# Reading the interface between a minibinder and a bacteriocin immunity protein

Our target is a bacteriocin immunity protein from Clostridium, a member of a class of proteins that protect bacteria from their own antimicrobial peptides.

Here is the target sequence: MKREKISIEEQAELLLNEFKEMYEPKNKIIDEIILKEQNNLSKGEIPQVVLKHVVVAIYRVVFIEKVTVGDSAYKLLQRMDKLSRSNGWLPFGIVNPF

And here is our starting design, a minibinder of 71 residues: SSQEEQPVMFAIDMFLGDVDKNGLNVDRALRLFIDFQVELTGLSREEVERIVKRHERKLRRRIREFLRENQ

Here is the predicted structure of the unmutated complex.
């Protein structure tokens, strides 16, 4: 039977590509974040770490500069965030509040 | 702004996904979320508190739902 699941690395790559295509309005800073982290993924960085870096960085741009990415793109960010925790990984950028 | 809610509600889900659930209650979670937001955004605590206040009912509701799902 053919495998129906793809690796976490492939899922991360697909999510990054889909977000880059889907988000609106286009923003140079957001594009630079995505391209940097796509490059990190291609160099073998841990997919969960790459995804958390993307989510945190894009959230900061959205919140501080008061830009939107659109509802569909926010759903992709939610999926990236959830995937960043897969296999028990606790990514950078989260301070243990306890 | 009218566009502030979406990122705030995204941020609470991000926070709750990583928070230590042991001994957590709604008031404590909200205080820890404020700390998380200050660190994440670099905004003053006062500004973060004003933002959280604007969305407080929705944030408290989301935290209560989380706690029920995770007991």
């Amino acid at each position: 039977m053919k495998r129906e699941k793809i690796s976490i690395e492939e899922q991360a790559e697909l999510l990054l590509n889909e977000f880059k295509e889907m988000y609106e309005p286009k923003n140079k800073i957001i594009d630079e974040i995505i391209l940097k982290e796509q490059n990190n993924l291609s160099k073998g960085e841990i997919p969960q770490v790459v995804l958390k870096h993307v989510v945190v960085a894009i959230y900061r741009v959205v919140f501080i500069e008061k830009v939107t990415v659109g509802d569909s793109a926010y759903k992709l960010l939610q999926r990236m965030d959830k995937l960043s925790r897969s296999n028990g990984w606790l990514p950078f950028g989260i301070v243990n509040p306890f | 702004s009218s566009q502030e809610e979406q990122p705030v509600m995204f941020a609470i889900d991000m926070f709750l996904g990583d928070v230590d659930k042991n001994g957590l209650n709604v008031d404590r979670a909200l205080r820890l979320f404020i700390d998380f937001q200050v660190e994440l955004t670099g905004l003053s605590r006062e500004e973060v508190e004003r933002i959280v206040k604007r969305h407080e009912r929705k944030l408290r509701r989301r935290i209560r739902e989380f706690l029920r799902e995770n007991q």

The site lies across the target's helices. Tyr59, Phe63 and Tyr74 offer aromatic surfaces, joined by the aliphatic Val55, Val56, Val62, Ile64 and Leu77. Lys52, Arg60 and Arg85 bring positive charge, and Asp71 and Asp81 negative charge. The binder meets this surface mainly with the first two of its three helices.

Every structure and outcome we will see comes from computational prediction, and none from a binding experiment. Each variant makes one substitution in the best design so far, which we will call the incumbent, and is judged against it.

## 1. Asp18Val

We begin in the binder's first helix, where Asp18 forms salt bridges with the target's Lys52 and Arg85. With valine here, predicted binding is much weaker. The binder can no longer be placed reliably, so we have no new contacts to interpret. A small, branched hydrocarbon probably makes a poor neighbor for these charges.

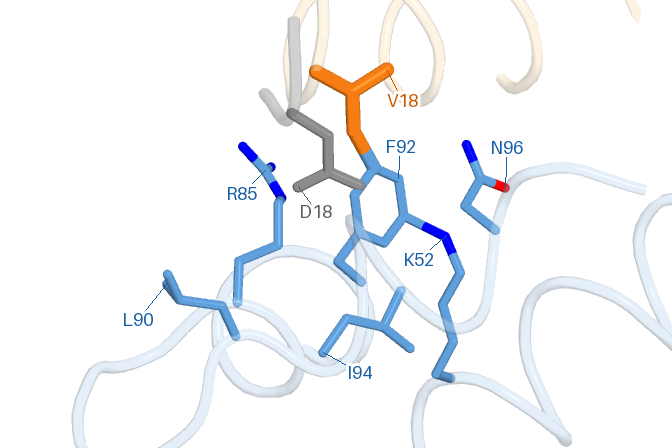
Asp18Val near target Lys52 and Arg85, with the old side chain in gray, the new one in orange and target residues in blue. These views use one predicted model apiece and draw its polar contacts as dashes; the discussion ignores those that don't recur across predictions.

## 2. Gln37Phe

In the second helix, Gln37 makes a hydrogen bond to the target's Tyr59. Substituting phenylalanine gives a better predicted binder, which becomes the incumbent. The new ring rests against both Tyr59 and Phe63, suggesting that aromatic packing is worth more here than the hydrogen bond. Backbone hydrogen bonds also appear from binder Pro7 to target Tyr59 and from binder Glu39 to target Arg60.

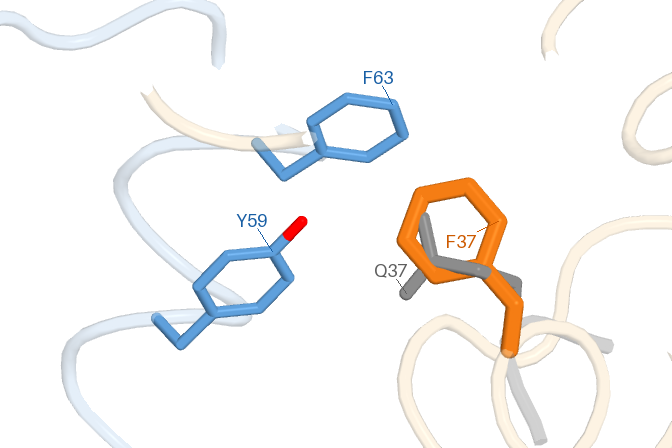
Gln37Phe beside target Tyr59 and Phe63.

## 3. Asp18Ser

Now serine replaces Asp18, which in this incumbent pairs with the target's Lys52 and lies against its Arg85. The substitution is computed to be unfavorable. Serine loses the salt bridge and only grazes Arg85, so polarity alone seems insufficient when the side chain is this short.

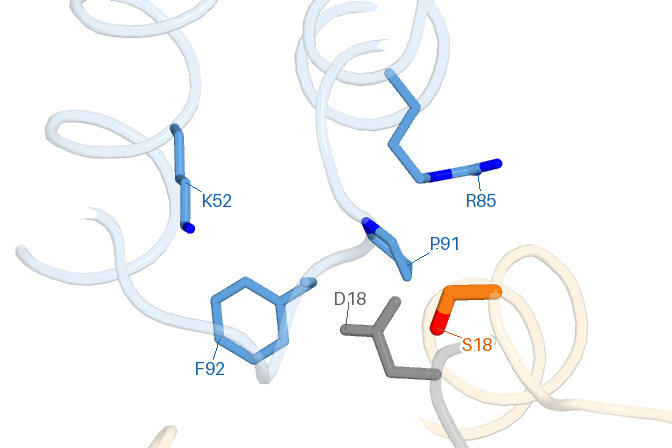
Asp18Ser with target Lys52, Arg85, Pro91 and Phe92.

## 4. Phe37Met

Here methionine takes the place of Phe37, whose ring contacts the target's Tyr59 and Phe63. Predicted binding is far weaker. Methionine hardly reaches either residue. It is hydrophobic, but its flexible chain probably cannot stand in for a broad, flat ring.

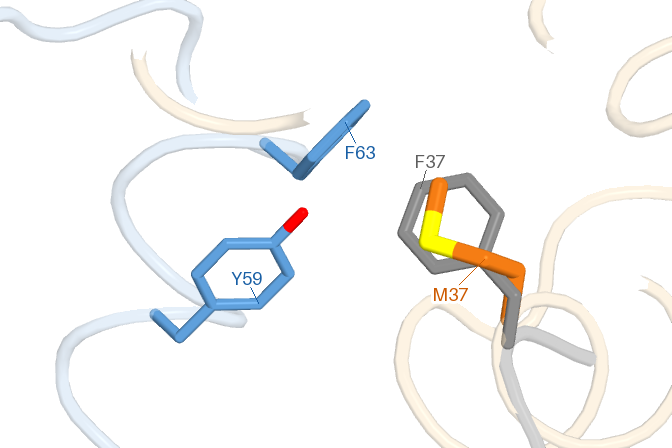
Phe37Met facing target Tyr59 and Phe63.

## 5. Leu43Asp

Let us move to the binder's loop, where Leu43 touches the target's Ile64. Aspartate here is predicted to diminish binding. The Ile64 contact disappears, leaving only a faint brush with target Phe63. A carboxylate presumably prefers water to this nonpolar patch.

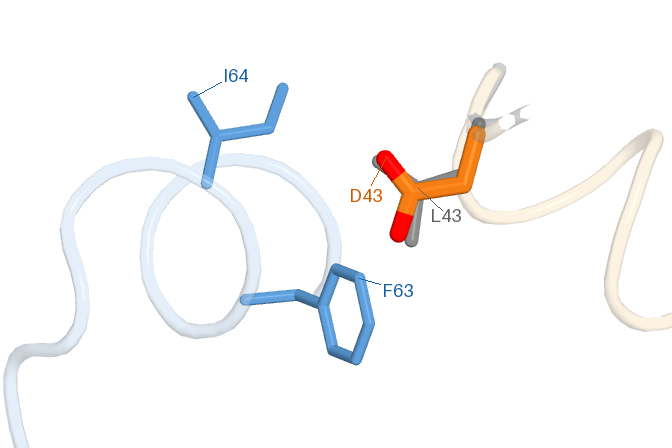
Leu43Asp near target Phe63 and Ile64.

## 6. Thr41Trp

Thr41, late in the second helix, sits against the target's Phe63. The tryptophan variant is a much poorer predicted binder. Its indole reaches target Tyr59, Arg60 and Phe63, but binder Met14 and Phe37 lose Tyr59, and Glu39 loses its backbone bond. The large ring appears to make its contacts at its neighbors' expense.

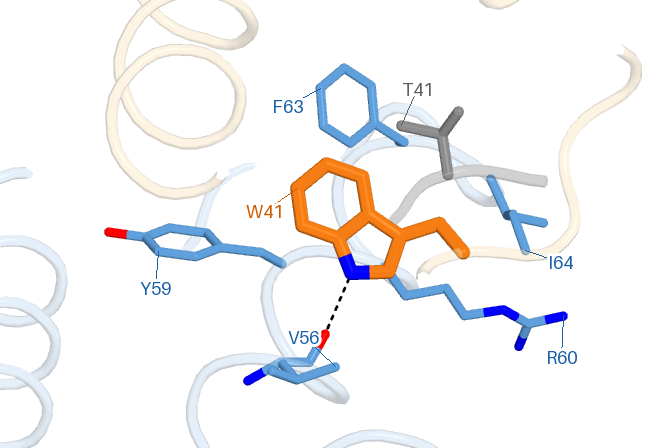
Thr41Trp among target Val56, Tyr59, Arg60, Phe63 and Ile64.

## 7. Thr41Ser

Take the same threonine against target Phe63, and remove its methyl group to make serine. This is computed to be strongly unfavorable. Serine still touches Phe63, yet binder Phe37, Leu43 and Ile51 lose target Tyr59, Ile64 and Phe63, respectively. Taken with tryptophan, this suggests that threonine's size and shape support the surrounding packing.

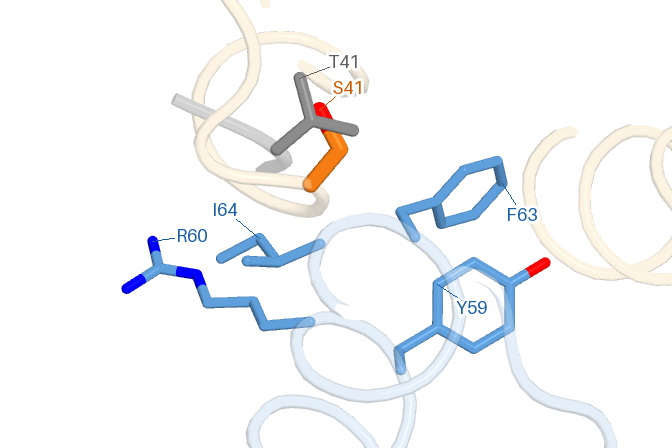
Thr41Ser with target Tyr59, Arg60, Phe63 and Ile64.

## 8. Phe37Tyr

Tyrosine adds a hydroxyl to Phe37, the binder ring lying against target Tyr59 and Phe63. Predicted binding becomes much weaker. The new residue touches Tyr59 and hydrogen bonds to it, but gives up Phe63, while binder Leu43 loses target Ile64. Satisfying the hydroxyl may pull the ring out of its preferred position.

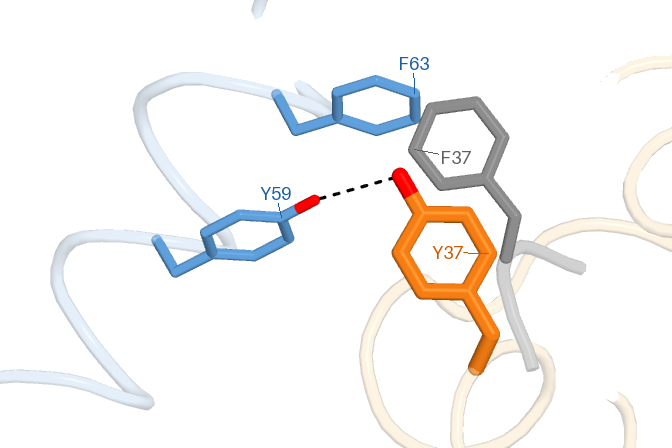
Phe37Tyr alongside target Tyr59 and Phe63.

## 9. Glu39Asp

Glu39, in the second helix, is linked to the target's Arg60 by a backbone hydrogen bond. Shortening it to aspartate leaves predicted binding essentially unchanged, and we keep the incumbent. Asp39 has no persistent contact with the target, so this position probably contributes little.

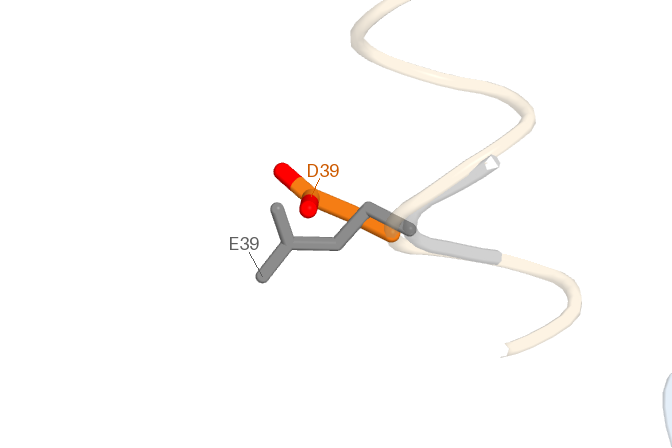
Glu39Asp, with no target residue close enough to be drawn.

## 10. Glu4Trp

Near the start of the first helix, Glu4 only skims the target's Phe63. Tryptophan here is predicted to diminish binding sharply. It reaches target Val62, Lys66 and Val67, while binder Pro7 trades its packing against target Tyr59 for Val62 and Tyr74. The helix may have shifted, though the contacts do not clearly explain so large a loss.

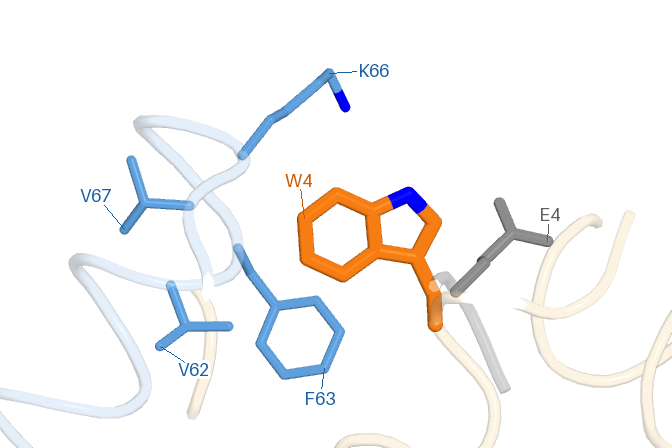
Glu4Trp with target Val62, Phe63, Lys66 and Val67.

## 11. Phe37Val

Next we put valine in place of Phe37, the partner of target Tyr59 and Phe63. The result is a far poorer predicted binder. Valine makes no lasting contact, and the backbone bonds at binder Pro7 and Glu39 vanish. It is probably too short. Of the residues tried here, only phenylalanine properly engages both target rings.

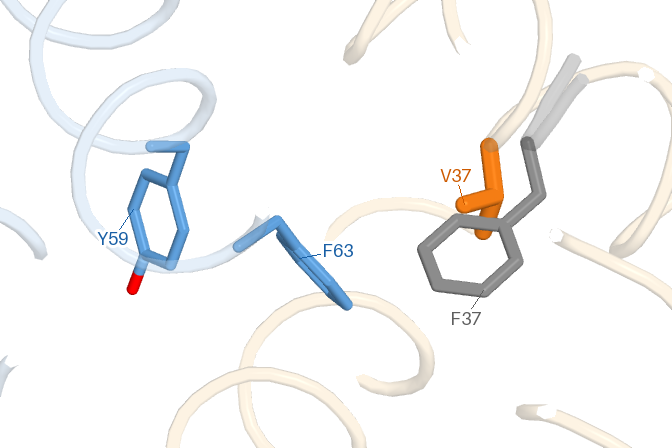
Phe37Val opposite target Tyr59 and Phe63.

## 12. Asp18Lys

What happens if we reverse the charge of Asp18, which pairs with target Lys52 and touches Arg85? With lysine, predicted binding is about the same, and the incumbent stays. The new side chain keeps the Arg85 contact despite bringing a positive charge near Lys52, and contacts shift along the first helix. So the salt bridge looks dispensable. What aspartate and lysine may share, unlike valine and serine, is being hydrophilic while still reaching Arg85.

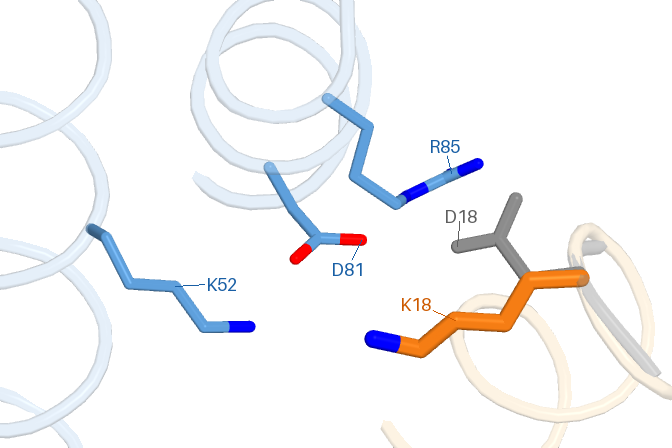
Asp18Lys near target Lys52, Asp81 and Arg85, with the old binder laid onto the new pose.

## 13. Val8Arg

Val8, in the first helix, has only glancing contact with the target's Tyr59 and Phe63. Arginine makes this a poorer predicted binder. It just brushes Tyr59, and neighboring binder Pro7 loses Phe63. New backbone bonds to target Arg85 farther along the helix apparently fail to compensate.

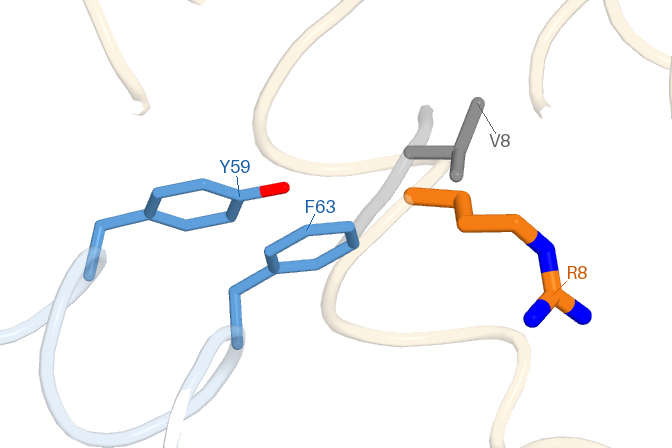
Val8Arg near target Tyr59 and Phe63.

## 14. Met14Ile

Farther down that helix, Met14 leans on the target's Tyr59. Changing it to isoleucine is computed to be highly unfavorable. Ile14 contacts target Asp81 instead, and binder Leu43 loses target Ile64. Methionine's long, unbranched chain likely reaches a surface that isoleucine cannot.

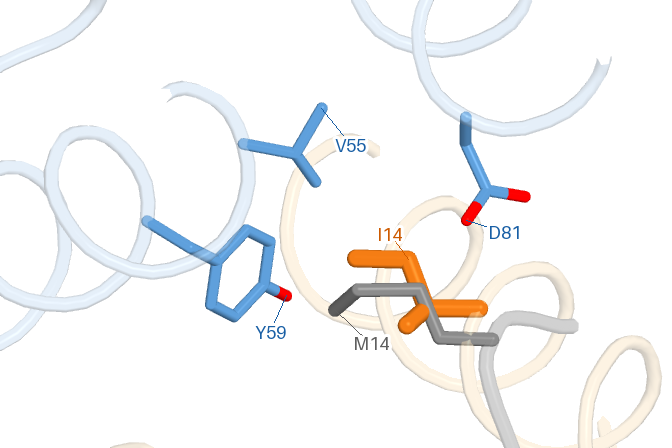
Met14Ile with target Val55, Tyr59 and Asp81.

## 15. Phe10Leu

Phe10, also in the first helix, nestles among target Val55, Tyr59, Tyr74, Leu77, Gln78 and Asp81. With leucine, predicted binding is weaker. The smaller side chain keeps Tyr59, Leu77 and Gln78 but loses the others, suggesting that it only partly fills the space.

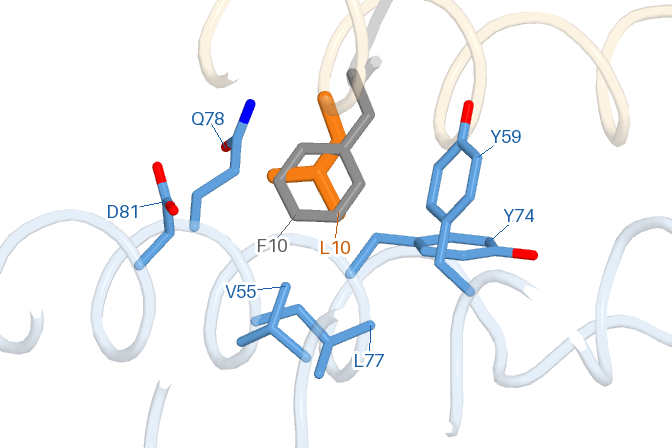
Phe10Leu amid target Val55, Tyr59, Tyr74, Leu77, Gln78 and Asp81.

## 16. Leu40Asp

Back in the second helix, Leu40 covers the target's Val56 and Tyr59 and has a backbone hydrogen bond to Arg60. Aspartate is predicted to diminish binding greatly. It retains that bond and the Tyr59 contact but loses Val56, while binder Pro7 parts from Tyr59. Even with an arginine nearby, placing a charge against this hydrophobic surface is probably costly.

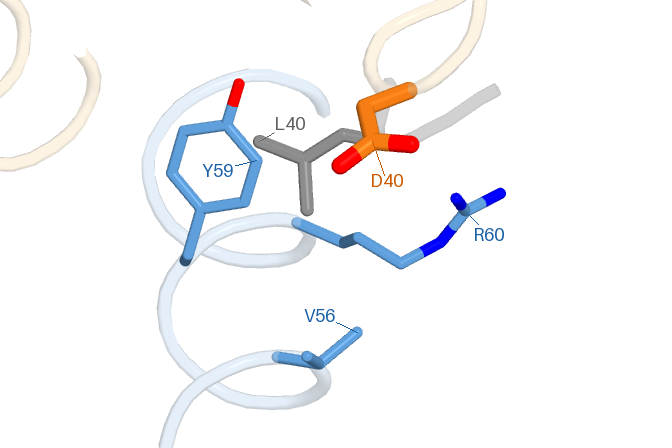
Leu40Asp beside target Val56, Tyr59 and Arg60.

## 17. Val8Leu

We return to binder Val8, at the fringe of target Tyr59 and Phe63, and substitute leucine. This is computed to be unfavorable. Leucine scarcely meets Tyr59, and binder Met14 moves from Tyr59 to target Val55. Neither larger residue tried here gains a firm contact, but why valine does better is unclear.

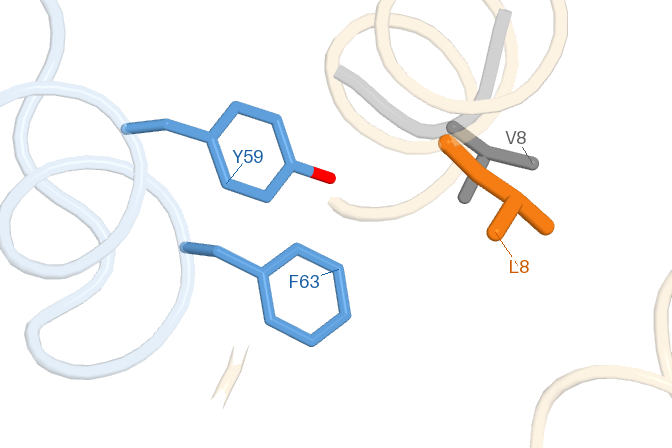
Val8Leu with target Tyr59 and Phe63.

## 18. Gln6Arg

Early in the first helix, the incumbent's Gln6 rests on the target's Tyr74. With arginine, predicted binding is much stronger, and this variant becomes the incumbent. Arg6 keeps the Tyr74 contact and adds a salt bridge to target Asp71. Its long chain seems well suited to lying along the ring while delivering a positive charge to the carboxylate.

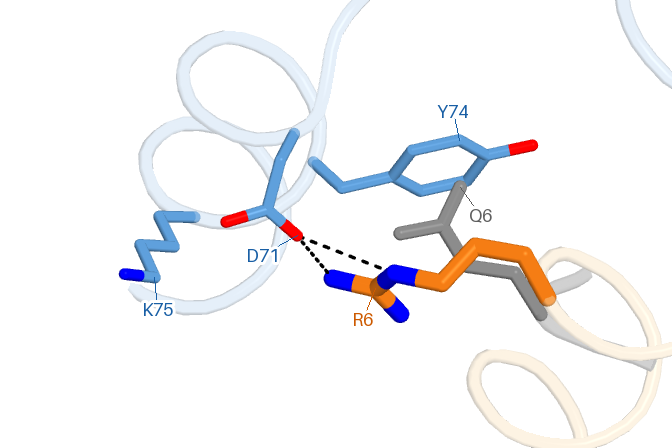
Gln6Arg with target Asp71, Tyr74 and Lys75.

## 19. Pro7Asp

Next door, binder Pro7 now touches target Tyr59, Phe63 and Tyr74, with a backbone hydrogen bond to Tyr59. Aspartate is predicted to boost binding, and we carry it forward. Asp7 preserves the Tyr59 and Phe63 interactions and hydrogen bonds to Tyr74, which also gains a backbone bond with binder Arg6. These polar links probably outweigh losses elsewhere, including a salt bridge between binder Asp18 and target Arg85.

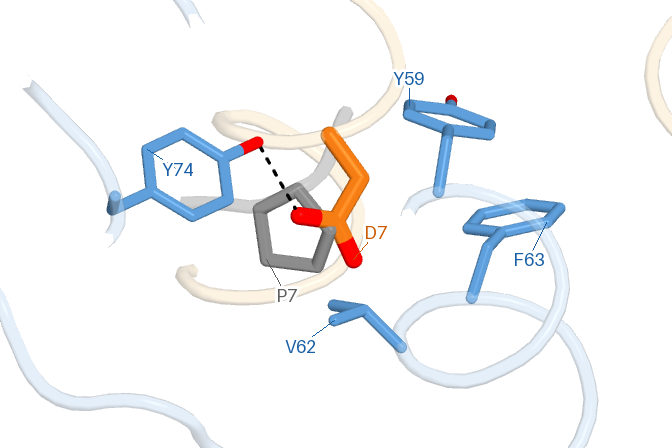
Pro7Asp among target Tyr59, Val62, Phe63 and Tyr74.

## What this target wants from a binder

The best design overall is Gln6Arg/Pro7Asp/Gln37Phe, a far better predicted binder than our starting point, with a confidently modelled interface.

Here is its sequence: SSQEERDVMFAIDMFLGDVDKNGLNVDRALRLFIDFFVELTGLSREEVERIVKRHERKLRRRIREFLRENQ

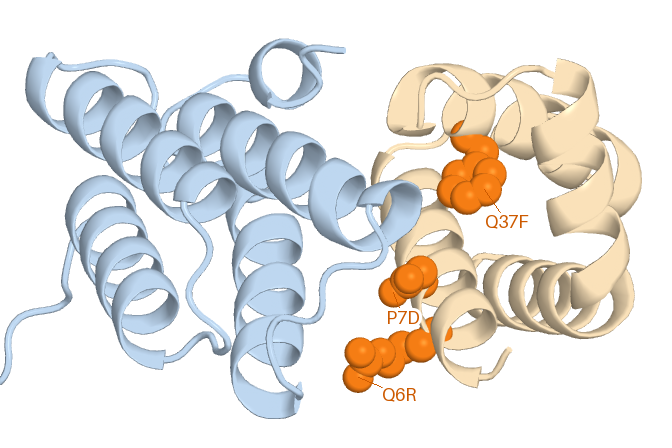
The whole final complex, with the target in pale blue, the binder in pale orange and the Gln6Arg/Pro7Asp/Gln37Phe side chains as orange spheres.

The predictions favor a closely fitted hydrophobic surface around the target's Tyr59 and Phe63. On the binder, that means phenylalanine at 37 to span both rings, another at 10 to fill its pocket, and a flexible methionine at 14. Leucines at 40 and 43 cover target Val56 and Ile64, and threonine suits the space at 41.

Around that core, they favor polar residues with a partner in reach: arginine at binder position 6 for target Asp71, and aspartate at 7 for target Tyr74. Binder position 18 accepts aspartate or lysine against target Arg85, and 39 accepts either acid.

They disfavor aspartate in place of those leucines, valine or serine at 18, and added bulk at 4, 8 or 41. Even an extra hydroxyl at 37 or a missing methyl at 41 greatly weakens predicted binding. So when a substitution gains a contact, check what its neighbors have lost.